The starting design was a 69-residue minibinder set against a cyclophilin-like domain-containing protein from Methanobrevibacter. All structures and outcomes described here were computed, and none was measured in an assay.

Target sequence: MKFKITINDNEYHADMVDCDLVNQIADMCPFEVTFKQHRNQEYFTKLPSQANDDGCPLTTTILKNKLYYYQQWNAFVIVYEDTNVSPYELTYVGEFDEDVSEYLQEAGRNIFVEMDAE

Starting design: QRPPWKERMRQSARAIREQMRRAFGGRLPPEFQFSFNEEDEEEEDDEILDAYSIWQGKDGTLLYAPLPQ

A model of the two together, with the target as the first chain:
Amino acid sequence: MKFKITINDNEYHADMVDCDLVNQIADMCPFEVTFKQHRNQEYFTKLPSQANDDGCPLTTTILKNKLYYYQQWNAFVIVYEDTNVSPYELTYVGEFDEDVSEYLQEAGRNIFVEMDAE
Amino acid sequence: QRPPWKERMRQSARAIREQMRRAFGGRLPPEFQFSFNEEDEEEEDDEILDAYSIWQGKDGTLLYAPLPQ
């Protein structure tokens, strides 16, 4: 499944994991939402509806150009710098098909994102 | 001067601040007090953008939820 993720009017695409969690997120699309920068390595926001990551493998290592879900915050996470966030555990949900990390390093404190499942 | 997407974000933050003001009868808790002078308007918008996720559906409806600290 592909998502179209438009960041500050720049259009990107992501290859999403084929799973129930991603299907739940896809059912919320399309929507526009603001993301907040966190720790100079990621942007995150809450999803407009609650999702459930039951049975999903969890990781504490998150990698640039990849997308994650954090159940405790109902958060969708765009990573632009490799890091370990132990003890927090996230579910990998997808990856951009091109490098967005260079832009995101300079995009500032907040970004405006449009999410659409294609 | 300012990109259109950034102006849209700031307008959304301003609209949310007004919704909150109406919901609380024109009074906000002390931790959410905002300046009303023109010089602080950008700072107030930034405070909302830091504290909340703001969603907009295709019908233009704005919704928000607090982000964790």
């Amino acid at each position: 499944m592909k998502f179209k993720i438009t960041i500050n009017d720049n259009e990107y695409h992501a290859d999403m994991v084929d799973c129930d969690l991603v299907n739940q997120i896809a059912d919320m699309c399309p929507f526009e939402v603001t993301f907040k920068q966190h720790r100079n390595q990621e942007y995150f926001t809450k999803l407009p509806s609650q999702a459930n990551d039951d049975g999903c493998p969890l990781t504490t290592t998150i990698l640039k150009n990849k997308l994650y879900y954090y159940q405790q915050w109902n958060a969708f996470v765009i990573v632009y710098e490799d890091t370990n966030v132990s003890p927090y555990e996230l579910t990998y949900v997808g990856e951009f098909d091109e490098d967005v990390s260079e832009y995101l390093q300079e995009a500032g404190r907040n970004i405006f994102v449009e999410m659409d499942a294609e | 001067q300012r990109p259109p997407w950034k102006e849209r974000m700031r307008q959304s933050a301003r609209a949310i601040r007004e919704q909150m003001r109406r919901a609380f009868g024109g009074r906000l808790p002390p931790e959410f007090q905002f300046s009303f002078n023109e010089e602080d308007e950008e700072e107030e918008d930034d405070e909302i953008l830091d504290a909340y996720s703001i969603w907009q559906g295709k019908d233009g409806t704005l919704l928000y939820a607090p982000l964790p600290q």

The binder's first strand ran alongside a target strand, with binder Ile54 and Gln56 making backbone hydrogen bonds to target Thr34 and Glu32. Between them, binder Trp55 lay against target Phe31, Val33 and Lys46 to Pro48. From the binder's first helix, Trp5 and Met9 converged on target Phe112, while Leu49 in its second helix rested on target Thr34. Near the binder's C-terminus, Leu67 and Pro68 covered target Phe44. Each variant was made from the best design so far, the incumbent, and compared with it.

## Variant 1: W5Y+M9F+I54V

Upon W5Y+M9F+I54V, the complex was predicted to form less readily. In the incumbent, Trp5 touched target Asn8, Asp9 and Phe112, Met9 fitted among target Thr34 and Asn110 to Phe112, and Ile54 paired with the target strand. The variant could not be placed reliably on the target. A rigid phenyl ring may have suited the site less well than flexible methionine, but no substitution could be singled out. The starting design stayed.

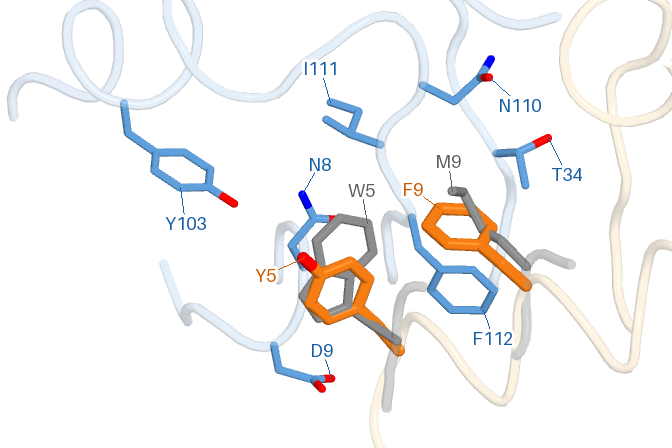
M9F and W5Y, with old side chains in gray, new ones in orange and target residues, including Asp9, Thr34 and Phe112, in blue. Here and below, any dashes link polar atoms that lie close in one sampled model; the description keeps to bonds found in a majority of the models.

## Variant 2: W55A

In silico, W55A raised the expected affinity for the target. The tryptophan in the first strand had spread over target Phe31, Val33, Lys46, Leu47 and Pro48 and hydrogen-bonded to the Lys46 backbone, whereas alanine reached only Val33. Binder Ser53 also lost its hydrogen bonds, but Lys58 gained one to the backbone of target Asp27, and Ala65 settled against target Lys46. The contacts alone did not explain the gain; perhaps the bulky indole had hindered the seating of its neighbours. W55A was carried forward.

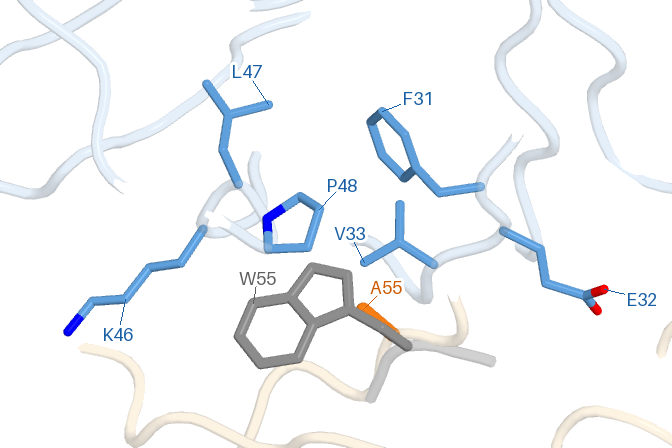
W55A beside target Phe31, Val33, Lys46 and Pro48.

## Variant 3: R8G+D50V+Y52H

Against the target, R8G+D50V+Y52H made for a far worse predicted binder, and it was discarded. Arg8 in the binder's first helix had formed salt bridges with target Asp9 and Glu114 and leaned on Phe112. Asp50 in its second helix had paired with target Lys36, while binder Tyr52 only grazed target Thr34. No dependable arrangement emerged for the variant. Lost charge pairs were a plausible cause, as was the low helix propensity of glycine and valine.

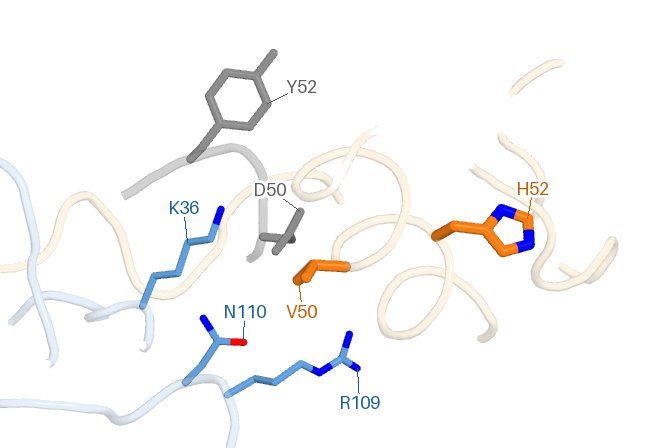
D50V and Y52H, overlaid on the incumbent's pose, near target Lys36, Arg109 and Asn110.

## Variant 4: K58Y

The K58Y variant looked, in the model, like a far worse binder than the incumbent. From a binder loop, Lys58 had lain along target Cys29 and Pro30 and hydrogen-bonded to the Asp27 backbone. With tyrosine, the binding mode became uncertain. A slender, flexible chain tipped with an amine probably suited this exposed backbone better than a stiff ring, and lysine was retained.

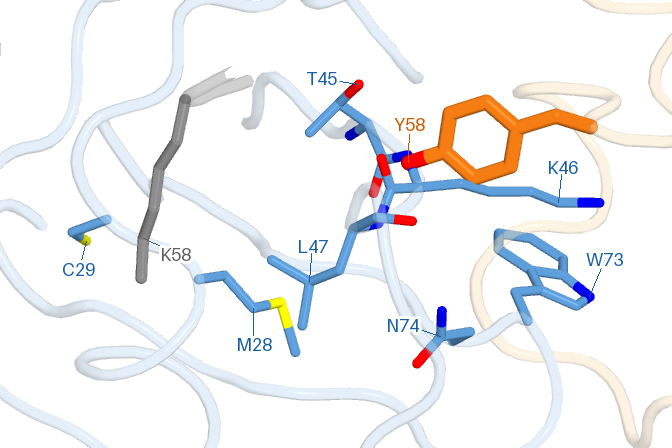
K58Y, overlaid on the incumbent's pose, with target Met28, Cys29, Lys46 and Trp73.

## Variant 5: W5D+S53E+I54F

Upon W5D+S53E+I54F, the complex was computed to form far less readily, so the incumbent stood. Binder Trp5 had covered target Asn8, Asp9 and Phe112, Ser53 had brushed target Thr34, Thr45 and Lys46, and Ile54 had paired with target Thr34. The variant found no convincing placement. Aspartate may have been repelled by target Asp9, and the larger strand residues may have crowded the pairing, but these effects could not be separated.

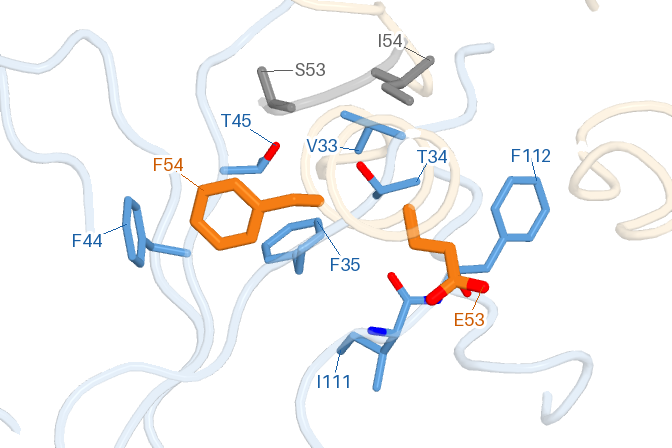
I54F and S53E, superimposed on the incumbent's pose, near target Val33, Thr34, Phe44 and Thr45.

## Variant 6: W5T

In silico, W5T lowered the expected affinity. Threonine in the first helix still touched target Asn8 and Phe112, and it replaced the indole's packing on target Asp9 with hydrogen bonds. Binder Arg2 and Arg8 also gained salt bridges to target Glu114 and Glu32, respectively. Exposed polar interactions compete with water, so they probably repaid too little of the burial that tryptophan had provided. Trp5 was kept.

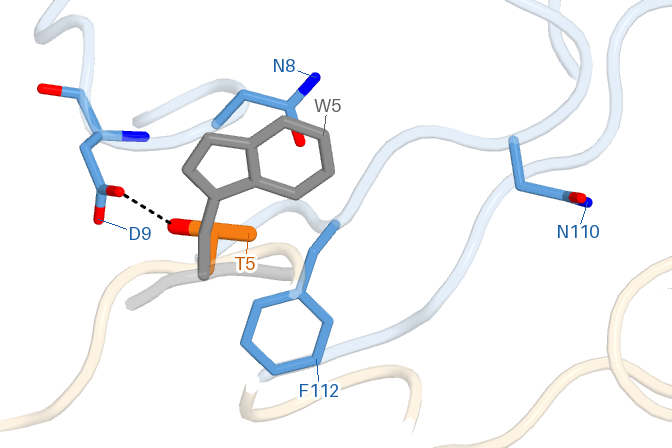
W5T beside target Asn8, Asp9, Asn110 and Phe112.

## Variant 7: M9R+L49F+D50A

Against the target, M9R+L49F+D50A made for a much poorer binder in the prediction and was dropped. Binder Met9 had nestled against target Thr34, Asn110 and Phe112, Leu49 had shared the contact with Thr34, and Asp50 had formed a salt bridge with target Lys36. The new contacts could not be assigned with confidence. Burying a charge in place of methionine may have been costly, although the accompanying substitutions could also have contributed.

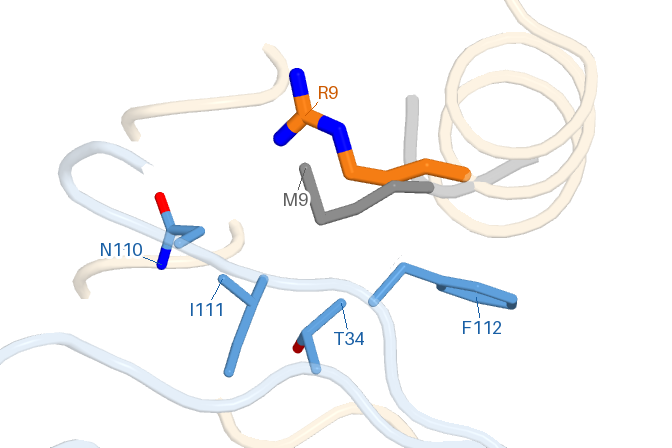
M9R among target Thr34, Asn110, Ile111 and Phe112.

## Variant 8: L49F

The L49F variant looked like a worse predicted binder than the incumbent. Phenylalanine in the second helix still lay on target Thr34, but the backbone hydrogen bond to target Asn110 gave way to simple packing. Neighbouring binder Asp50 also lost its salt bridge to target Lys36. The larger ring may have nudged the helix away from these polar partners, and leucine stayed.

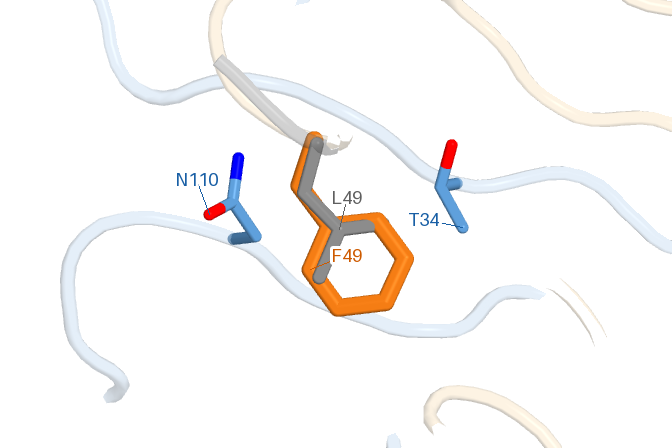
L49F against target Thr34 and Asn110.

## Variant 9: I54H+Q56Y+K58W

Upon I54H+Q56Y+K58W, the modelled complex formed far less readily. Binder Ile54 and Gln56 had supplied the backbone pairing with target Thr34 and Glu32, and Lys58 had met target Asp27, Cys29 and Pro30. The variant had no well-defined position on the target. Strand pairing needs side chains that let the backbones approach, and this run of rings may have prevented it. None of the substitutions was kept.

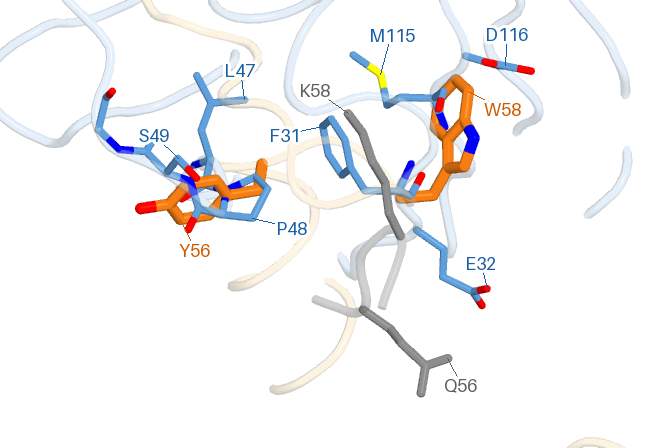
K58W and Q56Y, overlaid on the incumbent's pose, near target Phe31, Glu32, Leu47 and Pro48.

## Variant 10: L49A

In silico, L49A sharply lowered the expected affinity and was rejected. Binder Leu49 had rested on target Thr34 while its backbone hydrogen-bonded to target Asn110; with alanine, no trustworthy complex emerged. Alanine favors helices and offers the same backbone groups, so the likelier problem was a methyl group too short to support the helix against the target.

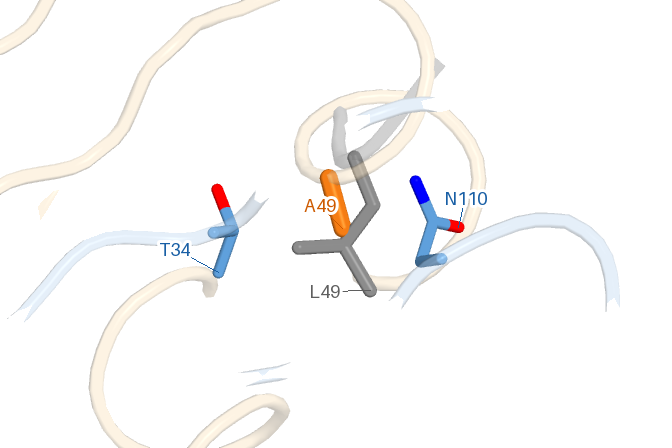
L49A beside target Thr34 and Asn110.

## Variant 11: Q56R

Against the target, Q56R made for a better predicted binder. Glutamine in the first strand had engaged target Glu32 only from backbone to backbone. Arginine preserved that pairing, lay along the glutamate and formed a salt bridge with it. Side chains facing each other across paired strands are well placed to interact, so the complementary charge probably accounted for the gain. Q56R joined W55A in the incumbent.

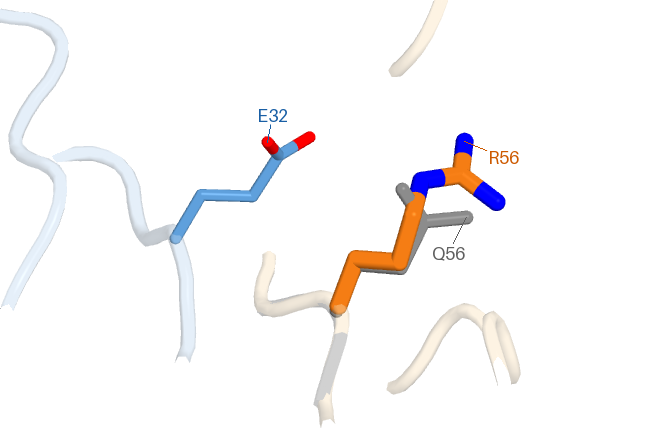
Q56R opposite target Glu32.

## Variant 12: A55W

The A55W variant looked, by computation, like a worse binder than the incumbent. The restored tryptophan recovered its broad contact with target Phe31, Val33 and Lys46 to Pro48. Elsewhere, binder Met9, Asp46 and Ser53 gained contacts with target Ile111, Arg109 and Thr45, respectively. However, binder Arg8 and Arg56 no longer packed against target Phe112 and Glu32, and Asp50 lost its salt bridge to target Lys36. Accommodating the indole seemingly shifted the wider interface at a net cost, and Ala55 remained.

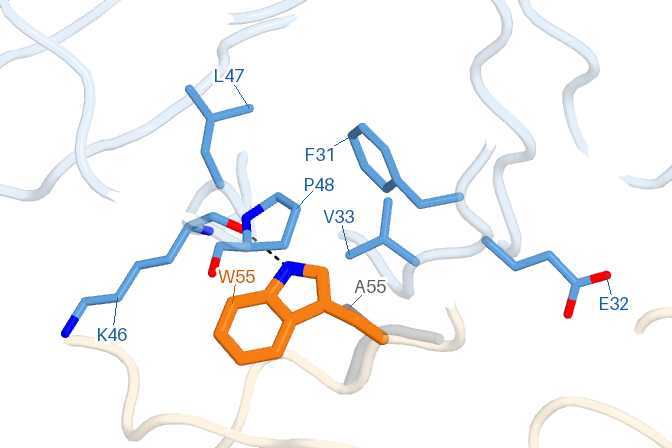
A55W among target Phe31, Val33, Lys46, Leu47 and Pro48.

## Variant 13: P4V+A65R+P68E

Upon P4V+A65R+P68E, the complex was predicted to form about as readily as before. Binder Val4, like the proline, only skimmed target Asp9. Arg65 in the second strand kept alanine's contact with target Lys46 and added hydrogen bonds to the Lys46 and Leu47 backbone, and binder Ser53 regained its hydrogen bonds. Glu68 traded proline's packing on target Phe44 and Trp73 for a salt bridge with target Lys36. Gains and losses may have cancelled, and the incumbent was unchanged.

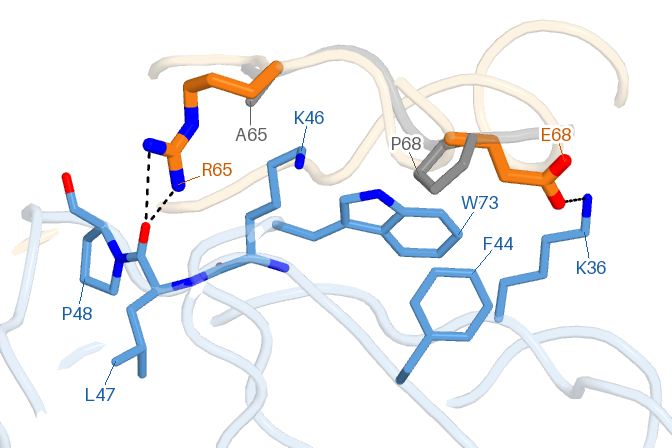
P68E and A65R with target Lys36, Phe44, Lys46, Leu47 and Trp73.

## Variant 14: M9V

In silico, M9V greatly reduced the expected affinity. Valine in the first helix still touched target Thr34 and Phe112 but no longer reached Asn110, a modest change in contacts for so large an effect. Being short and branched near the backbone, it may have both underfilled the site and weakened the helix. Methionine was retained.

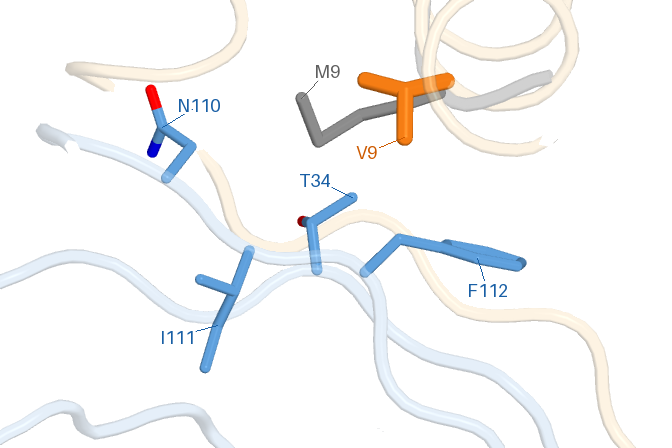
M9V facing target Thr34, Asn110, Ile111 and Phe112.

## Variant 15: L49K

Against the target, L49K made for a far worse binder in the model and was set aside. Binder Leu49 had contacted target Thr34 and Asn110, whereas the lysine variant could not be docked with any certainty. Lysine has ample length, but it is charged and lacks leucine's branched, nonpolar end. Together with the phenylalanine and alanine results, this suggested a need for a medium-sized hydrophobic side chain.

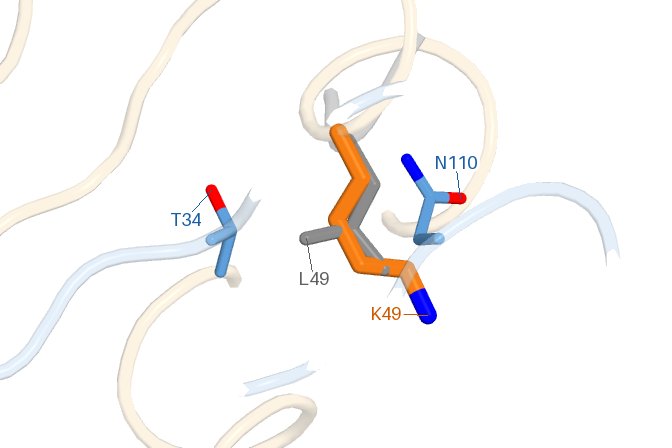
L49K near target Thr34 and Asn110.

## Variant 16: L67F

The L67F variant looked like neither a better nor a worse predicted binder than the incumbent. In the binder's C-terminal loop, phenylalanine lay against target Lys36 and Phe44 just as leucine had. The site apparently had room for a ring without rewarding it, so Leu67 stayed.

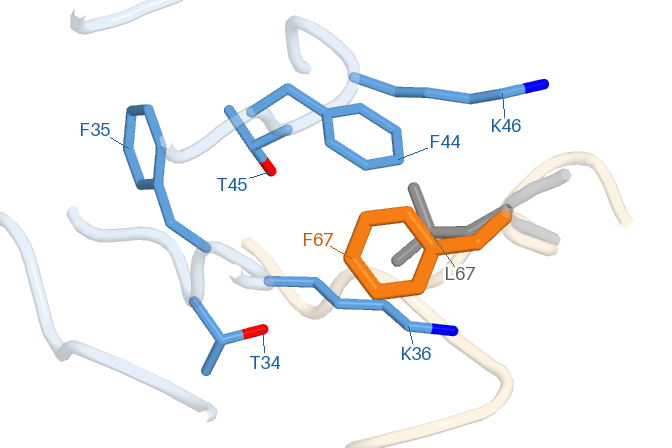
L67F beside target Lys36, Phe44 and neighbouring strand residues.

## Variant 17: M9N

Upon M9N, the complex was expected to form far less readily, and the substitution was not adopted. Asparagine held on to target Phe112 but lost methionine's contacts with Thr34 and Asn110. Binder Trp5 and Leu49 also came away from target Asp9 and Thr34, and Asp50 lost its salt bridge, although Ser53 recovered hydrogen bonds to target Thr45 and Lys46. As with valine, a shorter side chain seemed unable to replace methionine's long nonpolar reach.

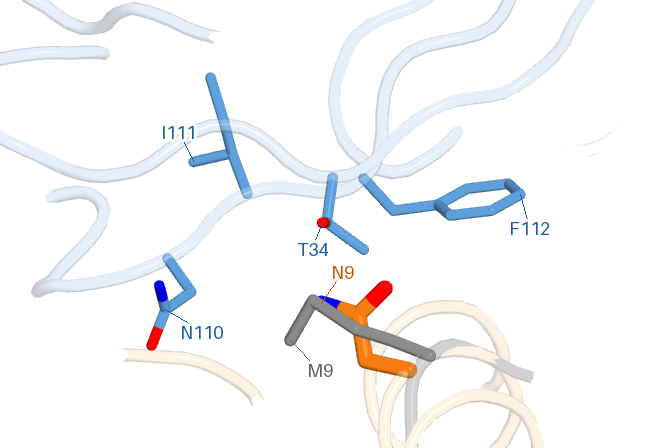
M9N among target Thr34, Asn110, Ile111 and Phe112.

## Variant 18: S12R+A23Q+G57L

In silico, S12R+A23Q+G57L raised the expected affinity. In the binder's first helix, Ser12 had made no lasting contact, but Arg12 formed a salt bridge with target Glu32 and lay against Phe112. Binder position 23 had no steady partner before or after. In the first strand, Gly57 had scarcely met target Pro30 and Phe31, whereas Leu57 packed against Pro48. Binder Met9 regained target Ile111, while Lys58 lost its hydrogen bond to target Asp27. Arg12 and Leu57 were both plausible contributors, but neither was tested alone. All three substitutions were carried forward.

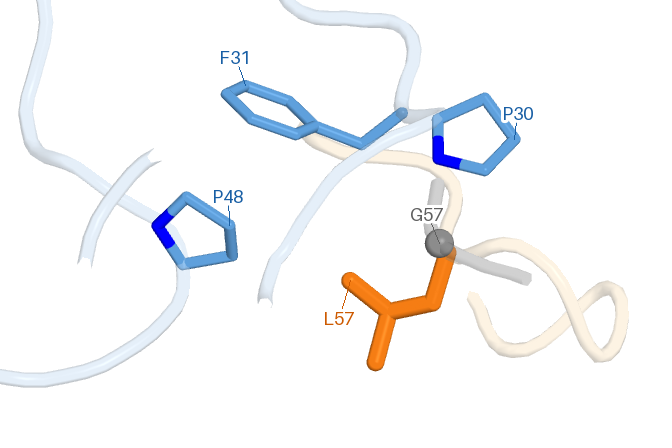
G57L near target Pro30, Phe31 and Pro48.

## The final design

The best design overall was W55A+Q56R+S12R+A23Q+G57L, which was predicted to bind far better than the start and had a confidently modelled interface.

Final design: QRPPWKERMRQRARAIREQMRRQFGGRLPPEFQFSFNEEDEEEEDDEILDAYSIARLKDGTLLYAPLPQ

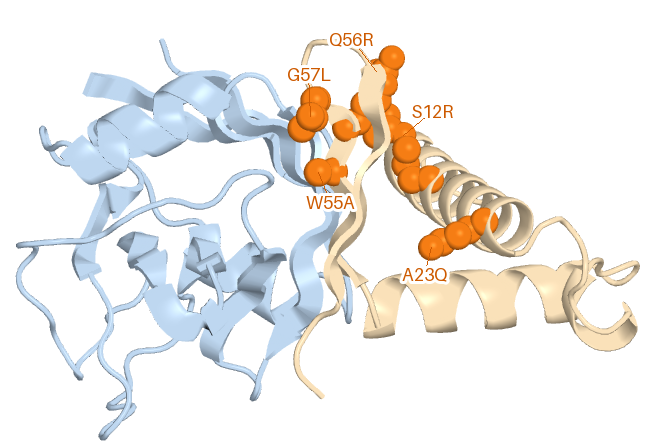
The whole final complex, with the target in pale blue, the binder in pale orange and side chains that differ from the start as orange spheres.

The predictions favored a binder whose strand paired with target Thr34 and Glu32 through positions 54 and 56, flanked by nonpolar helix residues around target Thr34 and Phe112. Among the side chains tried, that meant a broad aromatic at binder position 5, a long, flexible methionine at 9 and a medium-sized leucine at 49. Alanine was preferred to tryptophan at 55 and lysine to tyrosine at 58, while 67 accepted leucine or phenylalanine.

Positive charge near target Glu32 was also favored. Binder Arg56 first supplied that salt bridge, but in the final complex Arg12 made it and Arg56 kept only its backbone pairing. Binder Arg8 and Asp50 complemented target Asp9 and Lys36, and binder Leu57 covered target Pro48, though their separate worth was untested. The predictions argued against shortening binder positions 5, 9 or 49, placing a ring or a positive charge at 49, and loading the paired strand with aromatic bulk, even where that bulk touched more of the target.